Engineer: The toxin surface I want to bind poses a mixed chemical problem. A greasy strip runs across a strand and the neighboring helices, but a glutamate sits at one end of it and basic residues line the other. A binder has to bury oil and answer charges of both signs at once. The target is a RelE/ParE family toxin from a type II toxin-antitoxin system, and the binder is a nanobody. Residues are numbered sequentially along each chain.
Target sequence: MANYPLRFQSRAEKDLAGLPRKDQIHIIKGITALQNNLFGDIKKLKSTHPEYRLRVGDYRILFEIVDSIIIIHRVGHRREIYR
Starting nanobody sequence: QVQLVESGGGSVQAGGSLRLSCAASGYIFELSRIAWFRQAPGKGDERVAVIEPINSKTNYADSVKGRFTISQDNAKNTVYLQMNSLKPEDTALYYCASGRVWDGPDGYRNWGQGTQVTVSS

The predicted pose of the binder on its target:
């Protein structure tokens, strides 16, 4: 059983669906690893919301944690996600 | 536009075995949570087995634990339910359902029509 439940905002689902199939699978493997005791390449971003960023290769996943639930806001290539 | 097609149902004597298949199309199999449900006459729906293909994580209802095994073939986008040591109370319409791994444990988006399993004493 995972330590943290997941929730995707609608935008994050759309972001993910727009990526190549191989990248979608790779990213979701990284996100499911995050459910296991917050495993992953995580950075807390100062003065931003959501405040956490997970790195999976050239991709970035922006998320927050609320009541022990991981809420995924955005998924995108590092060069595109901050635009 | 996701489609789930069950097969492998039939009639069998108590103590026998059946293997059900749930073939999935129209979505990325690895991002899914796939479950087998059953509906027996006069009873509500029961979730008997669950698999998450991306991590191969499985879960079983107590009523079938040790007798049923859920498995996957990622190349064929298919989930199987091996049912051993069948009992008359296993008689039910068996159907599969799928959701995304992020939908939570009760978040199923697509449902198959089902395949009948009948176990005679």
């Amino acid at each position: 059983m995972a330590n943290y439940p997941l929730r995707f905002q609608s935008r994050a689902e759309k972001d993910l669906a727009g990526l190549p199939r191989k990248d979608q699978i790779h990213i979701i493997k990284g996100i499911t690893a995050l459910q296991n005791n917050l495993f992953g390449d995580i950075k807390k971003l100062k003065s931003t919301h959501p405040e956490y960023r997970l790195r999976v290769g050239d991709y970035r996943i922006l998320f927050e944690i609320v009541d022990s639930i991981i809420i995924i806001h955005r998924v995108g290539h590092r060069r595109e996600i901050y635009r | 536009q996701v489609q789930l097609v069950e097969s492998g149902g039939g009639s069998v004597q108590a103590g026998g075995s059946l293997r059900l298949s749930c073939a999935a199309s129209g979505y990325i199999f690895e991002l899914s949570r796939i479950a087998w449900f059953r509906q027996a006459p006069g009873k509500g729906d029961e979730r008997v087995a669950v698999i998450e293909p991306i991590n191969s994580k499985t879960n079983y209802a107590d009523s079938v634990k040790g007798r049923f095994t859920i498995s996957q073939d990622n190349a064929k986008n298919t989930v199987y339910l091996q049912m051993n040591s069948l009992k008359p109370e296993d008689t039910a319409l068996y159907y599969c359902a799928s959701g995304r791994v992020w939908d939570g444990p009760d978040g199923y988006r697509n449902w198959g029509q089902g395949t009948q399993v009948t176990v005679s004493s």
Which residues meet at the start?

Analyst: On the target, Leu6, Phe8, Leu16, Ile25 and Ile28 form the greasy strip, with Glu13 at one end and Arg21 and Lys29 toward the other. On the binder, Ile28, Glu30 and Leu31 of CDR1 and Ile54 of CDR2 lie along the helix that carries Ile25. In CDR3, Trp102 covers the Leu6 and Phe8 side and hydrogen-bonds to Glu13, and Arg109 forms a salt bridge with the same glutamate. The binder's Asp103 also sits near Glu13, with the same negative charge. All of this, the structures as well as the effects of each change, is calculated from models; nothing has been measured at the bench.

Engineer: Start with K57R in CDR2. The binder's Lys57 has no steady contact with the target. Is the K57R design a better binder than the starting one?

Analyst: Yes, it is the better binder by prediction, and it becomes the best design so far. Arg57 only grazes the target's Gln35. Arginine keeps the positive charge and has a longer reach, which may help a little, but so light a contact doesn't really explain the gain.

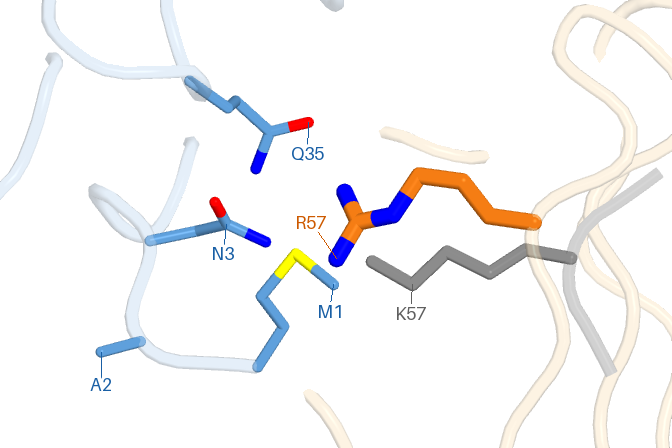
K57R, with the old side chain in gray, the new one in orange and the target's Met1, Ala2, Asn3 and Gln35 in blue. Only one of the repeated predictions is pictured each time, with dashes for its possible hydrogen bonds; the text goes by what most predictions agree on, which may be fewer bonds.

Engineer: Now I28V in CDR1, on top of K57R. In this model the binder's Ile28 just grazes the target's Arg21. True or false: with I28V, the binder no longer binds the target as well?

Analyst: True; it is predicted to bind less well, so the best design so far stands. Val28 still only grazes Arg21, while the binder's Trp102 loses its contact with the target's Leu6. Valine is smaller and offers less greasy surface, which probably costs something here.

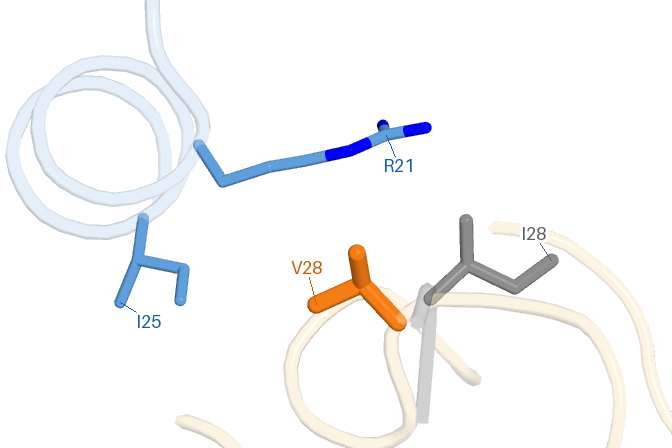
I28V beside the target's Arg21 and Ile25.

Engineer: Next is E30M, also in CDR1. The binder's Glu30 lies against the target's Ile25. Would this design bind less well than the best design so far?

Analyst: Yes, much less well, according to the models. They find no reliable placement for the changed binder, so there are no new contacts to read. Methionine should suit Ile25, but it gives up a negative charge in a patch that also holds the basic Arg21, and that is the likelier cost.

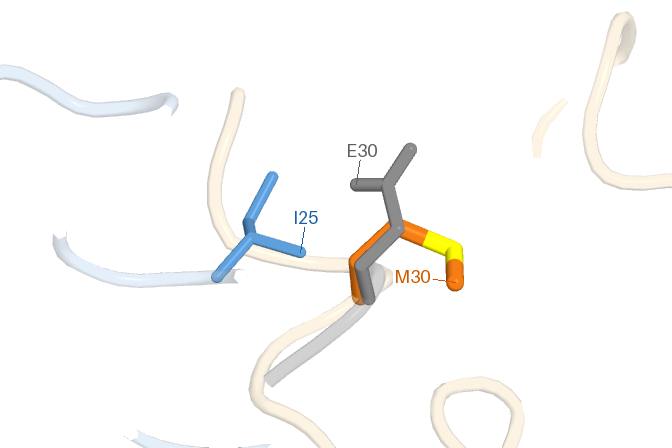
E30M, with the variant laid onto the earlier design's pose, near the target's Ile25.

Engineer: Then a pair, E30F + I54W. The binder's Glu30 touches the target's Ile25, and its Ile54 rests on Ile25, Ile28 and Lys29. Would you keep this design or drop it?

Analyst: Drop it; predicted binding suffers. Phe30 reaches Arg21 and Ile25, and Trp54 keeps all three of the old contacts, yet the whole pose shifts. Leu31 trades Gln24 for Leu16, and the binder's Arg100 picks up a salt bridge with Glu13. Two bulky rings may be more than this surface takes without moving the binder, though the pair can't tell us which one matters.

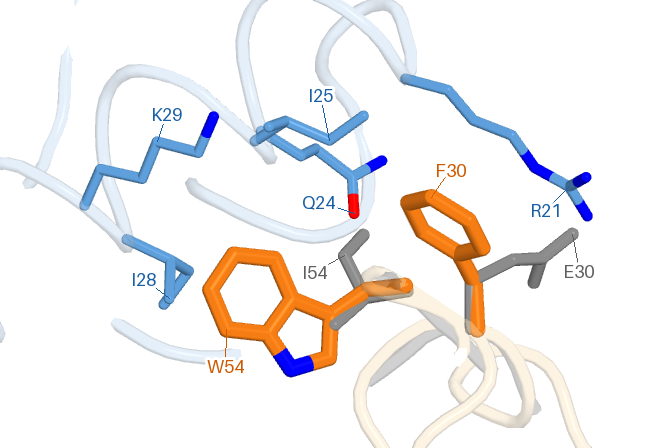
E30F + I54W, with the old binder laid onto the new pose, around the target's Arg21, Gln24, Ile25, Ile28 and Lys29.

Engineer: What about N59A, at the edge of CDR2? The binder's Asn59 merely brushes the target's Met1. In which direction does the change shift affinity?

Analyst: Downward; affinity is expected to drop. Ala59 touches nothing on the target, and Leu31, over in CDR1, loses Gln24. Alanine drops a polar side chain that did have some contact, but so slight a contact hardly accounts for the result.

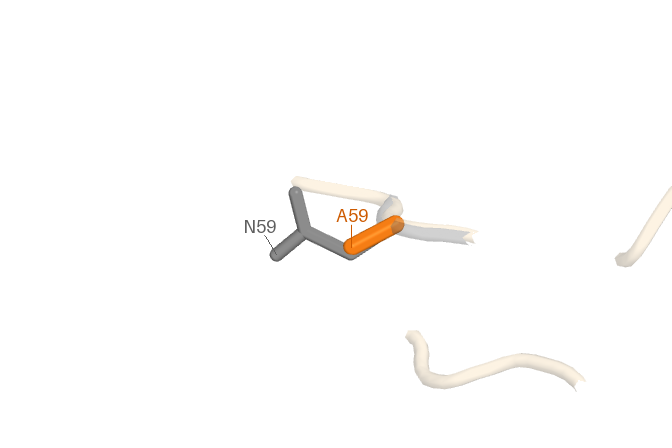
N59A, with the old binder laid onto the new pose; no target residue is close enough to be drawn.

Engineer: Now two neighbors in CDR3, V101P + W102F. The binder's Val101 lies on the target's Thr32, and Trp102 covers Leu6, Phe8, Leu16 and Ile28 while contacting and hydrogen-bonding to Glu13. Is this design the better binder?

Analyst: No, it is a far poorer binder in the predictions, and no trustworthy placement emerges. Phenylalanine is smaller than tryptophan and can't make a side-chain hydrogen bond, while proline stiffens the loop. Either could be responsible, and this pair doesn't separate them.

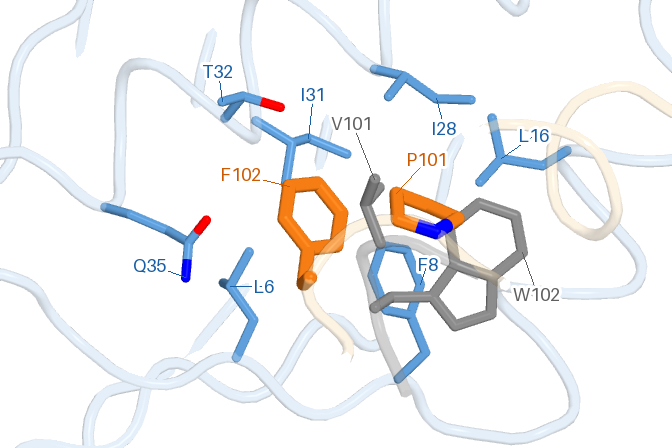
V101P + W102F among the target's Leu6, Phe8, Leu16, Ile28, Ile31, Thr32 and Gln35.

Engineer: Let me return to position 28 with a partner: I28V + G107E, still on the K57R background. The binder's Ile28 grazes Arg21, and Gly107 in CDR3 has no steady target contact. True or false: the binder no longer binds as well as the best design so far?

Analyst: False; it is predicted to bind better, and it becomes the best design so far. Val28 now rests on the target's Arg21 and Ile25, while Glu107 touches nothing steadily. I28V alone was predicted to be worse on this same background, so adding G107E makes the difference. Its negative charge may be drawn to this rather basic toxin from a distance, but no contact shows that.

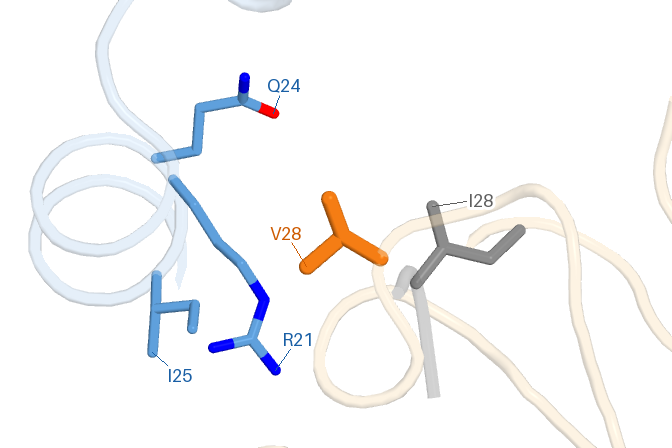
The I28V part of the pair, beside the target's Arg21, Gln24 and Ile25.

Engineer: On this new background, try E30M again. The binder's Glu30 now forms a salt bridge with the target's Arg21 as well as touching Ile25. Would the design bind less well?

Analyst: Yes, far less well by prediction, and again without a dependable pose. Methionine can't form a salt bridge, so losing the charge opposite Arg21 is the natural suspect.

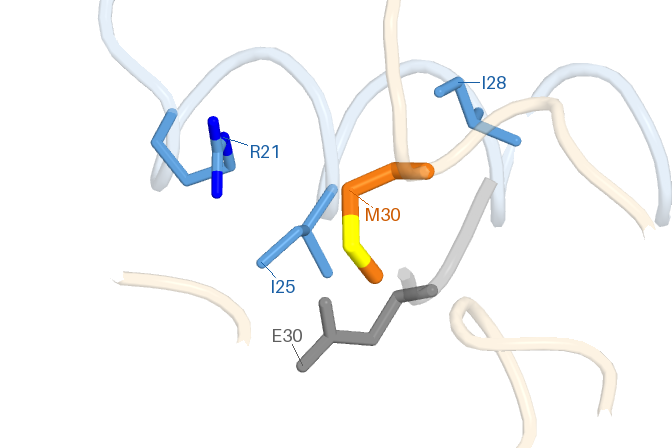
E30M near the target's Arg21, Ile25 and Ile28.

Engineer: Next, I54T + G104E. The binder's Ile54 rests on Ile25, Ile28 and Lys29, and Gly104 in CDR3 grazes the target's Arg7. Keep it or drop it?

Analyst: Drop it; modelled binding suffers badly, and the variant has no reliable placement. Threonine is smaller and more polar than isoleucine, a poor trade against Ile25 and Ile28. Glu104 might have been expected to like Arg7, but the pair leaves its own effect unknown.

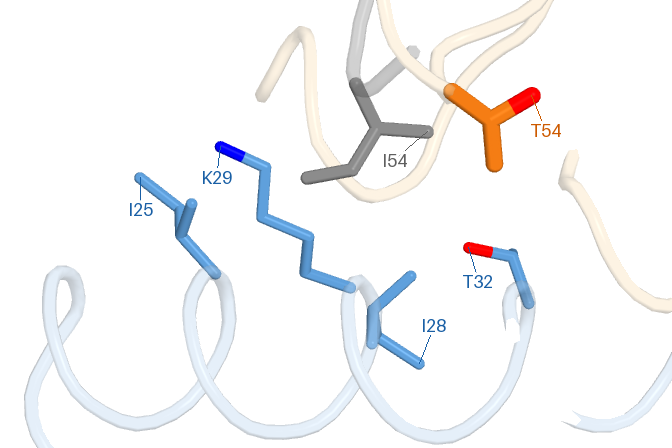
The I54T part of the pair, with the variant laid onto the earlier design's pose, near the target's Ile25, Ile28, Lys29 and Thr32.

Engineer: P105A, then, in CDR3. The binder's Pro105 makes no steady contact with the target. Which way does affinity move?

Analyst: Downward, as far as the models can tell. Ala105 makes no steady contact either, so the interface itself doesn't explain the loss. Proline is stiffer than alanine, and a looser loop is one possible reason.

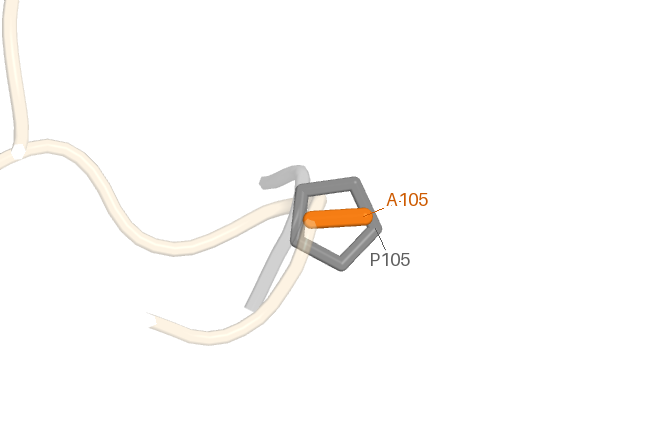
P105A in CDR3; no target residue is close enough to be drawn.

Engineer: Consider L31Q in CDR1. The binder's Leu31 nestles against the target's Gln24, Ile25 and Ile28. Is the changed design a better binder than the best design so far?

Analyst: No, it is predicted to be a much poorer one, and the models no longer place it with any confidence. Glutamine brings a polar amide to a spot where leucine was covering two isoleucines, and burying that amide there is probably costly.

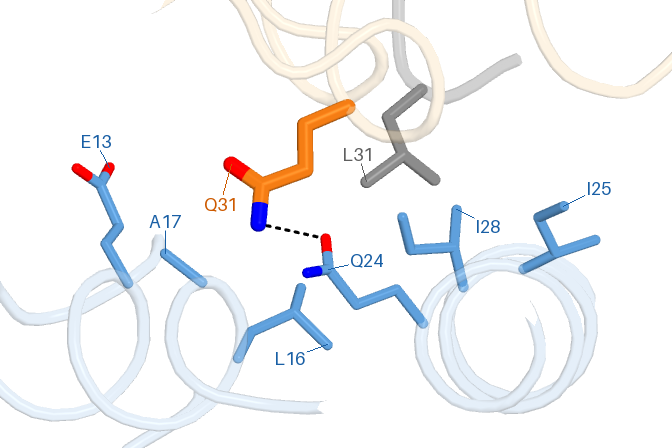
L31Q among the target's Glu13, Leu16, Ala17, Gln24, Ile25 and Ile28.

Engineer: Another pair at familiar positions: I54P + G104S. The old contacts are Ile54 with Ile25, Ile28 and Lys29, and Gly104 lightly with Arg7. True or false: the binder no longer binds as well?

Analyst: True; it is expected to bind far less well, and no pose can be trusted. Proline has less greasy surface than isoleucine to offer the two target isoleucines, which may be the main loss. The serine came along with it, so its share is unknown.

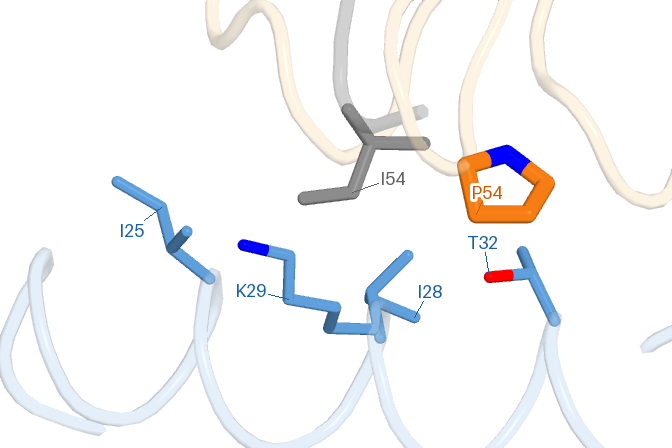
The I54P part of the pair, with the variant laid onto the earlier design's pose, near the target's Ile25, Ile28, Lys29 and Thr32.

Engineer: Next door is P53I. The binder's Pro53 has no steady contact with the target. Would this design bind less well than the best design so far?

Analyst: No, it is predicted to bind better, and it is now the best design so far. Ile53 doesn't touch the target steadily either. Nearby, Ile54 gives up Ile25 but keeps Ile28 and Lys29, and the binder's Asp103 no longer sits close to Glu13. Easing that repulsion between two negative charges may help, though the evidence is indirect.

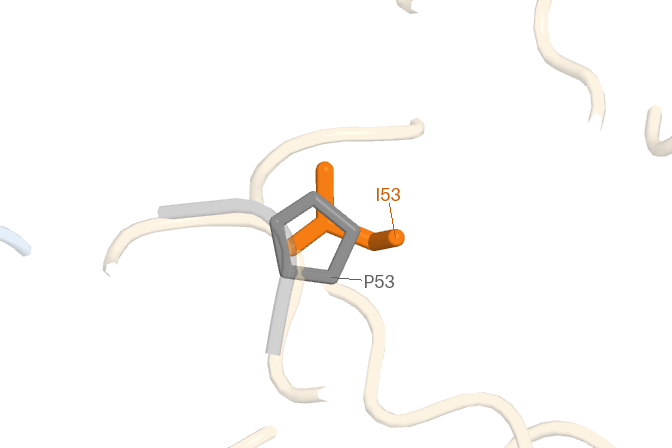
P53I in CDR2; no target residue is close enough to be drawn.

Engineer: On that background, E30M + V101F. The binder's Glu30 has its salt bridge with Arg21 and its contact with Ile25, and Val101 lightly touches Leu6, Ile28 and Thr32. Keep or drop?

Analyst: Drop it; predicted binding suffers. Met30 still lies on Arg21 and Ile25, and Phe101 sits more firmly on Leu6, Ile28 and Thr32. But the pose shifts: Val28 leaves Arg21 and Ile25 for Ala17, and Leu31 swaps Gln24 for Phe8 and Glu13. The added greasy contact apparently doesn't repay the lost salt bridge and the disturbed CDR1.

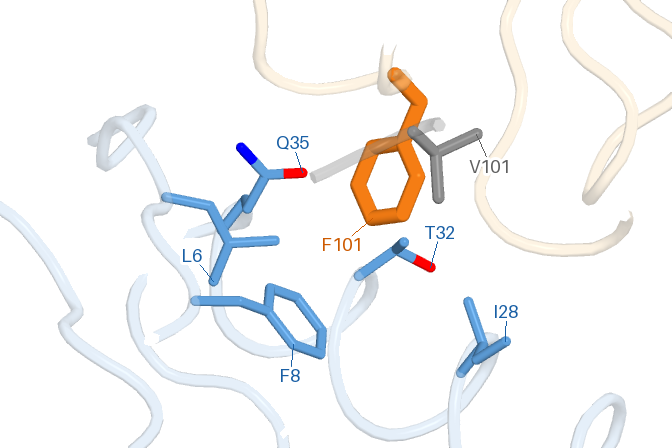
The V101F part of the pair, near the target's Leu6, Phe8, Ile28, Thr32 and Gln35.

Engineer: And V101F + P105A? Val101 has those same light contacts, and Pro105 has no steady ones. Which way does affinity shift?

Analyst: Sharply downward, by prediction. Phe101 gains firm contact with Leu6, Phe8, Ile28 and Thr32, but Trp102 loses Leu6 and Arg109 loses its salt bridge with Glu13. The larger ring may be crowding its neighbors, although P105A is also in play.

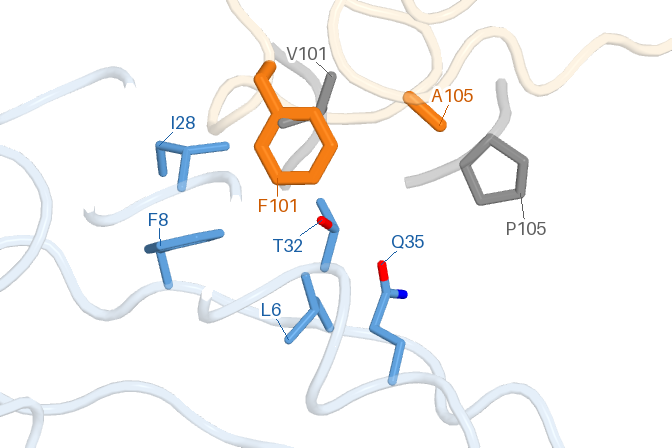
V101F + P105A near the target's Leu6, Phe8, Ile28, Thr32 and Gln35.

Engineer: Let me isolate E30M on the current background. Glu30 still pairs with Arg21 and touches Ile25. Is it a better binder this way?

Analyst: No, it is a far poorer binder in the models. Met30 keeps only Arg21, and the pose moves. Val28 loses Arg21 and Ile25, and Leu31 exchanges Gln24 for Leu16. Ile54 regains Ile25, and Arg100 forms a salt bridge with Glu13, but these don't make up for the change. The missing negative charge opposite Arg21 remains the simplest explanation.

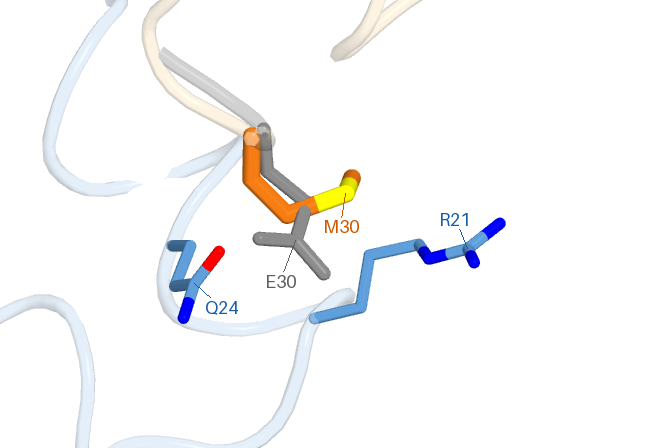
E30M, with the old binder laid onto the new pose, near the target's Arg21 and Gln24.

Engineer: Likewise V101F by itself, with Val101 lightly touching Leu6, Ile28 and Thr32. True or false: the binder no longer binds as well?

Analyst: True; it is predicted to bind far less well. Phe101 rests on Leu6, Phe8, Ile28 and Thr32, yet the pose shifts, and three contacts vanish: Trp102 with Leu6, and the salt bridges from Arg109 to Glu13 and from Glu30 to Arg21. With no partner change to blame, the ring's extra bulk looks like the problem.

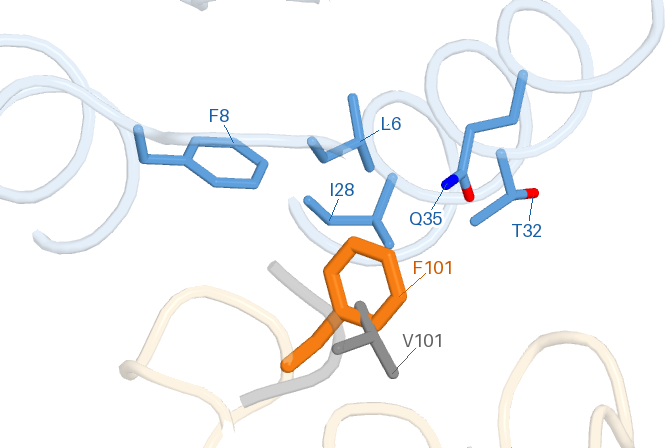
V101F near the target's Leu6, Phe8, Ile28, Thr32 and Gln35.

Engineer: Then W102F without a partner. Trp102 covers Leu6, Phe8, Leu16 and Ile28 and hydrogen-bonds to Glu13. Would this design bind less well?

Analyst: Yes, far less well, the models suggest. Phe102 keeps Leu6 and Phe8 and adds Ile31 and Gln35, but it loses Glu13, Leu16 and Ile28. The pose shifts too, and Val28 and Leu31 leave their usual partners. A smaller ring with no hydrogen-bonding group seems unable to do tryptophan's double job.

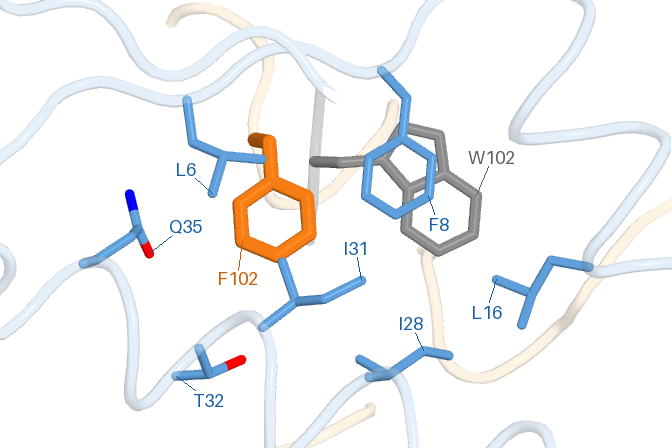
W102F among the target's Leu6, Phe8, Leu16, Ile28, Ile31, Thr32 and Gln35.

Engineer: And G104P? In the current model the binder's Gly104 makes no steady contact. Keep it or drop it?

Analyst: Either way; predicted binding doesn't shift, so the best design so far stays as it is. Pro104 has no steady contact either, which fits a position that faces little of the target.

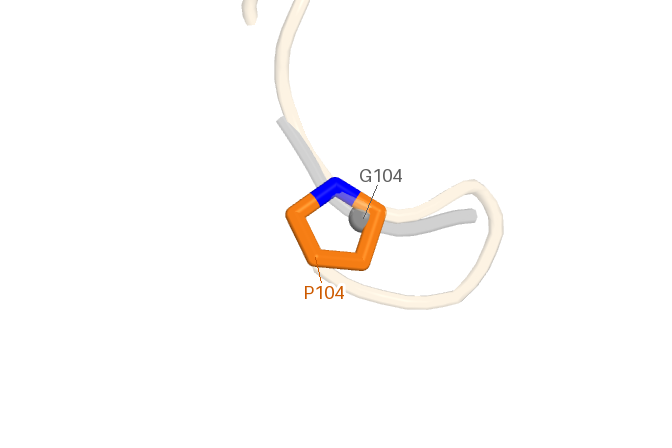
G104P in CDR3; no target residue is close enough to be drawn.

Engineer: So where does that leave us?

Analyst: The overall best design carries K57R + I28V + G107E + P53I and is predicted to bind far better than the start.
Final nanobody sequence: QVQLVESGGGSVQAGGSLRLSCAASGYVFELSRIAWFRQAPGKGDERVAVIEIINSRTNYADSVKGRFTISQDNAKNTVYLQMNSLKPEDTALYYCASGRVWDGPDEYRNWGQGTQVTVSS

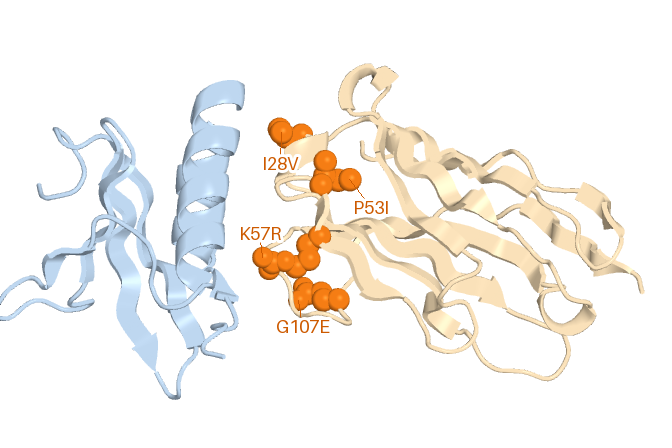
The whole final complex, with the target in pale blue, the binder in pale orange and the side chains that differ from the start as orange spheres.

Engineer: What does this target want from a binder?

Analyst: The predictions favor an aromatic anchor that can also hydrogen-bond: Trp102, over Leu6, Phe8, Leu16 and Ile28 and bonded to Glu13. Phenylalanine is no substitute there. They favor a negative charge at position 30 to pair with Arg21, since methionine fails on every background tried, and phenylalanine fares no better in its one pairing. They favor a greasy, unbranched-by-polarity fit at 31, where leucine covers Ile25 and Ile28 and glutamine does badly. Isoleucine looks best at 54, although its replacements were only tried alongside other changes. Arg109 appears useful for its salt bridge with Glu13, but it was never changed itself.

Avoid bulk at 101, where phenylalanine makes more contacts of its own and still upsets its neighbors. Valine at 28 is favored only together with Glu107. Beyond the contact surface, Arg57 and Ile53 help for reasons the contacts barely show, Asn59 and Pro105 are better left alone, and 104 tolerates proline. The broad lesson is to judge a change by what it does to the whole interface, because a new contact can cost more than it brings.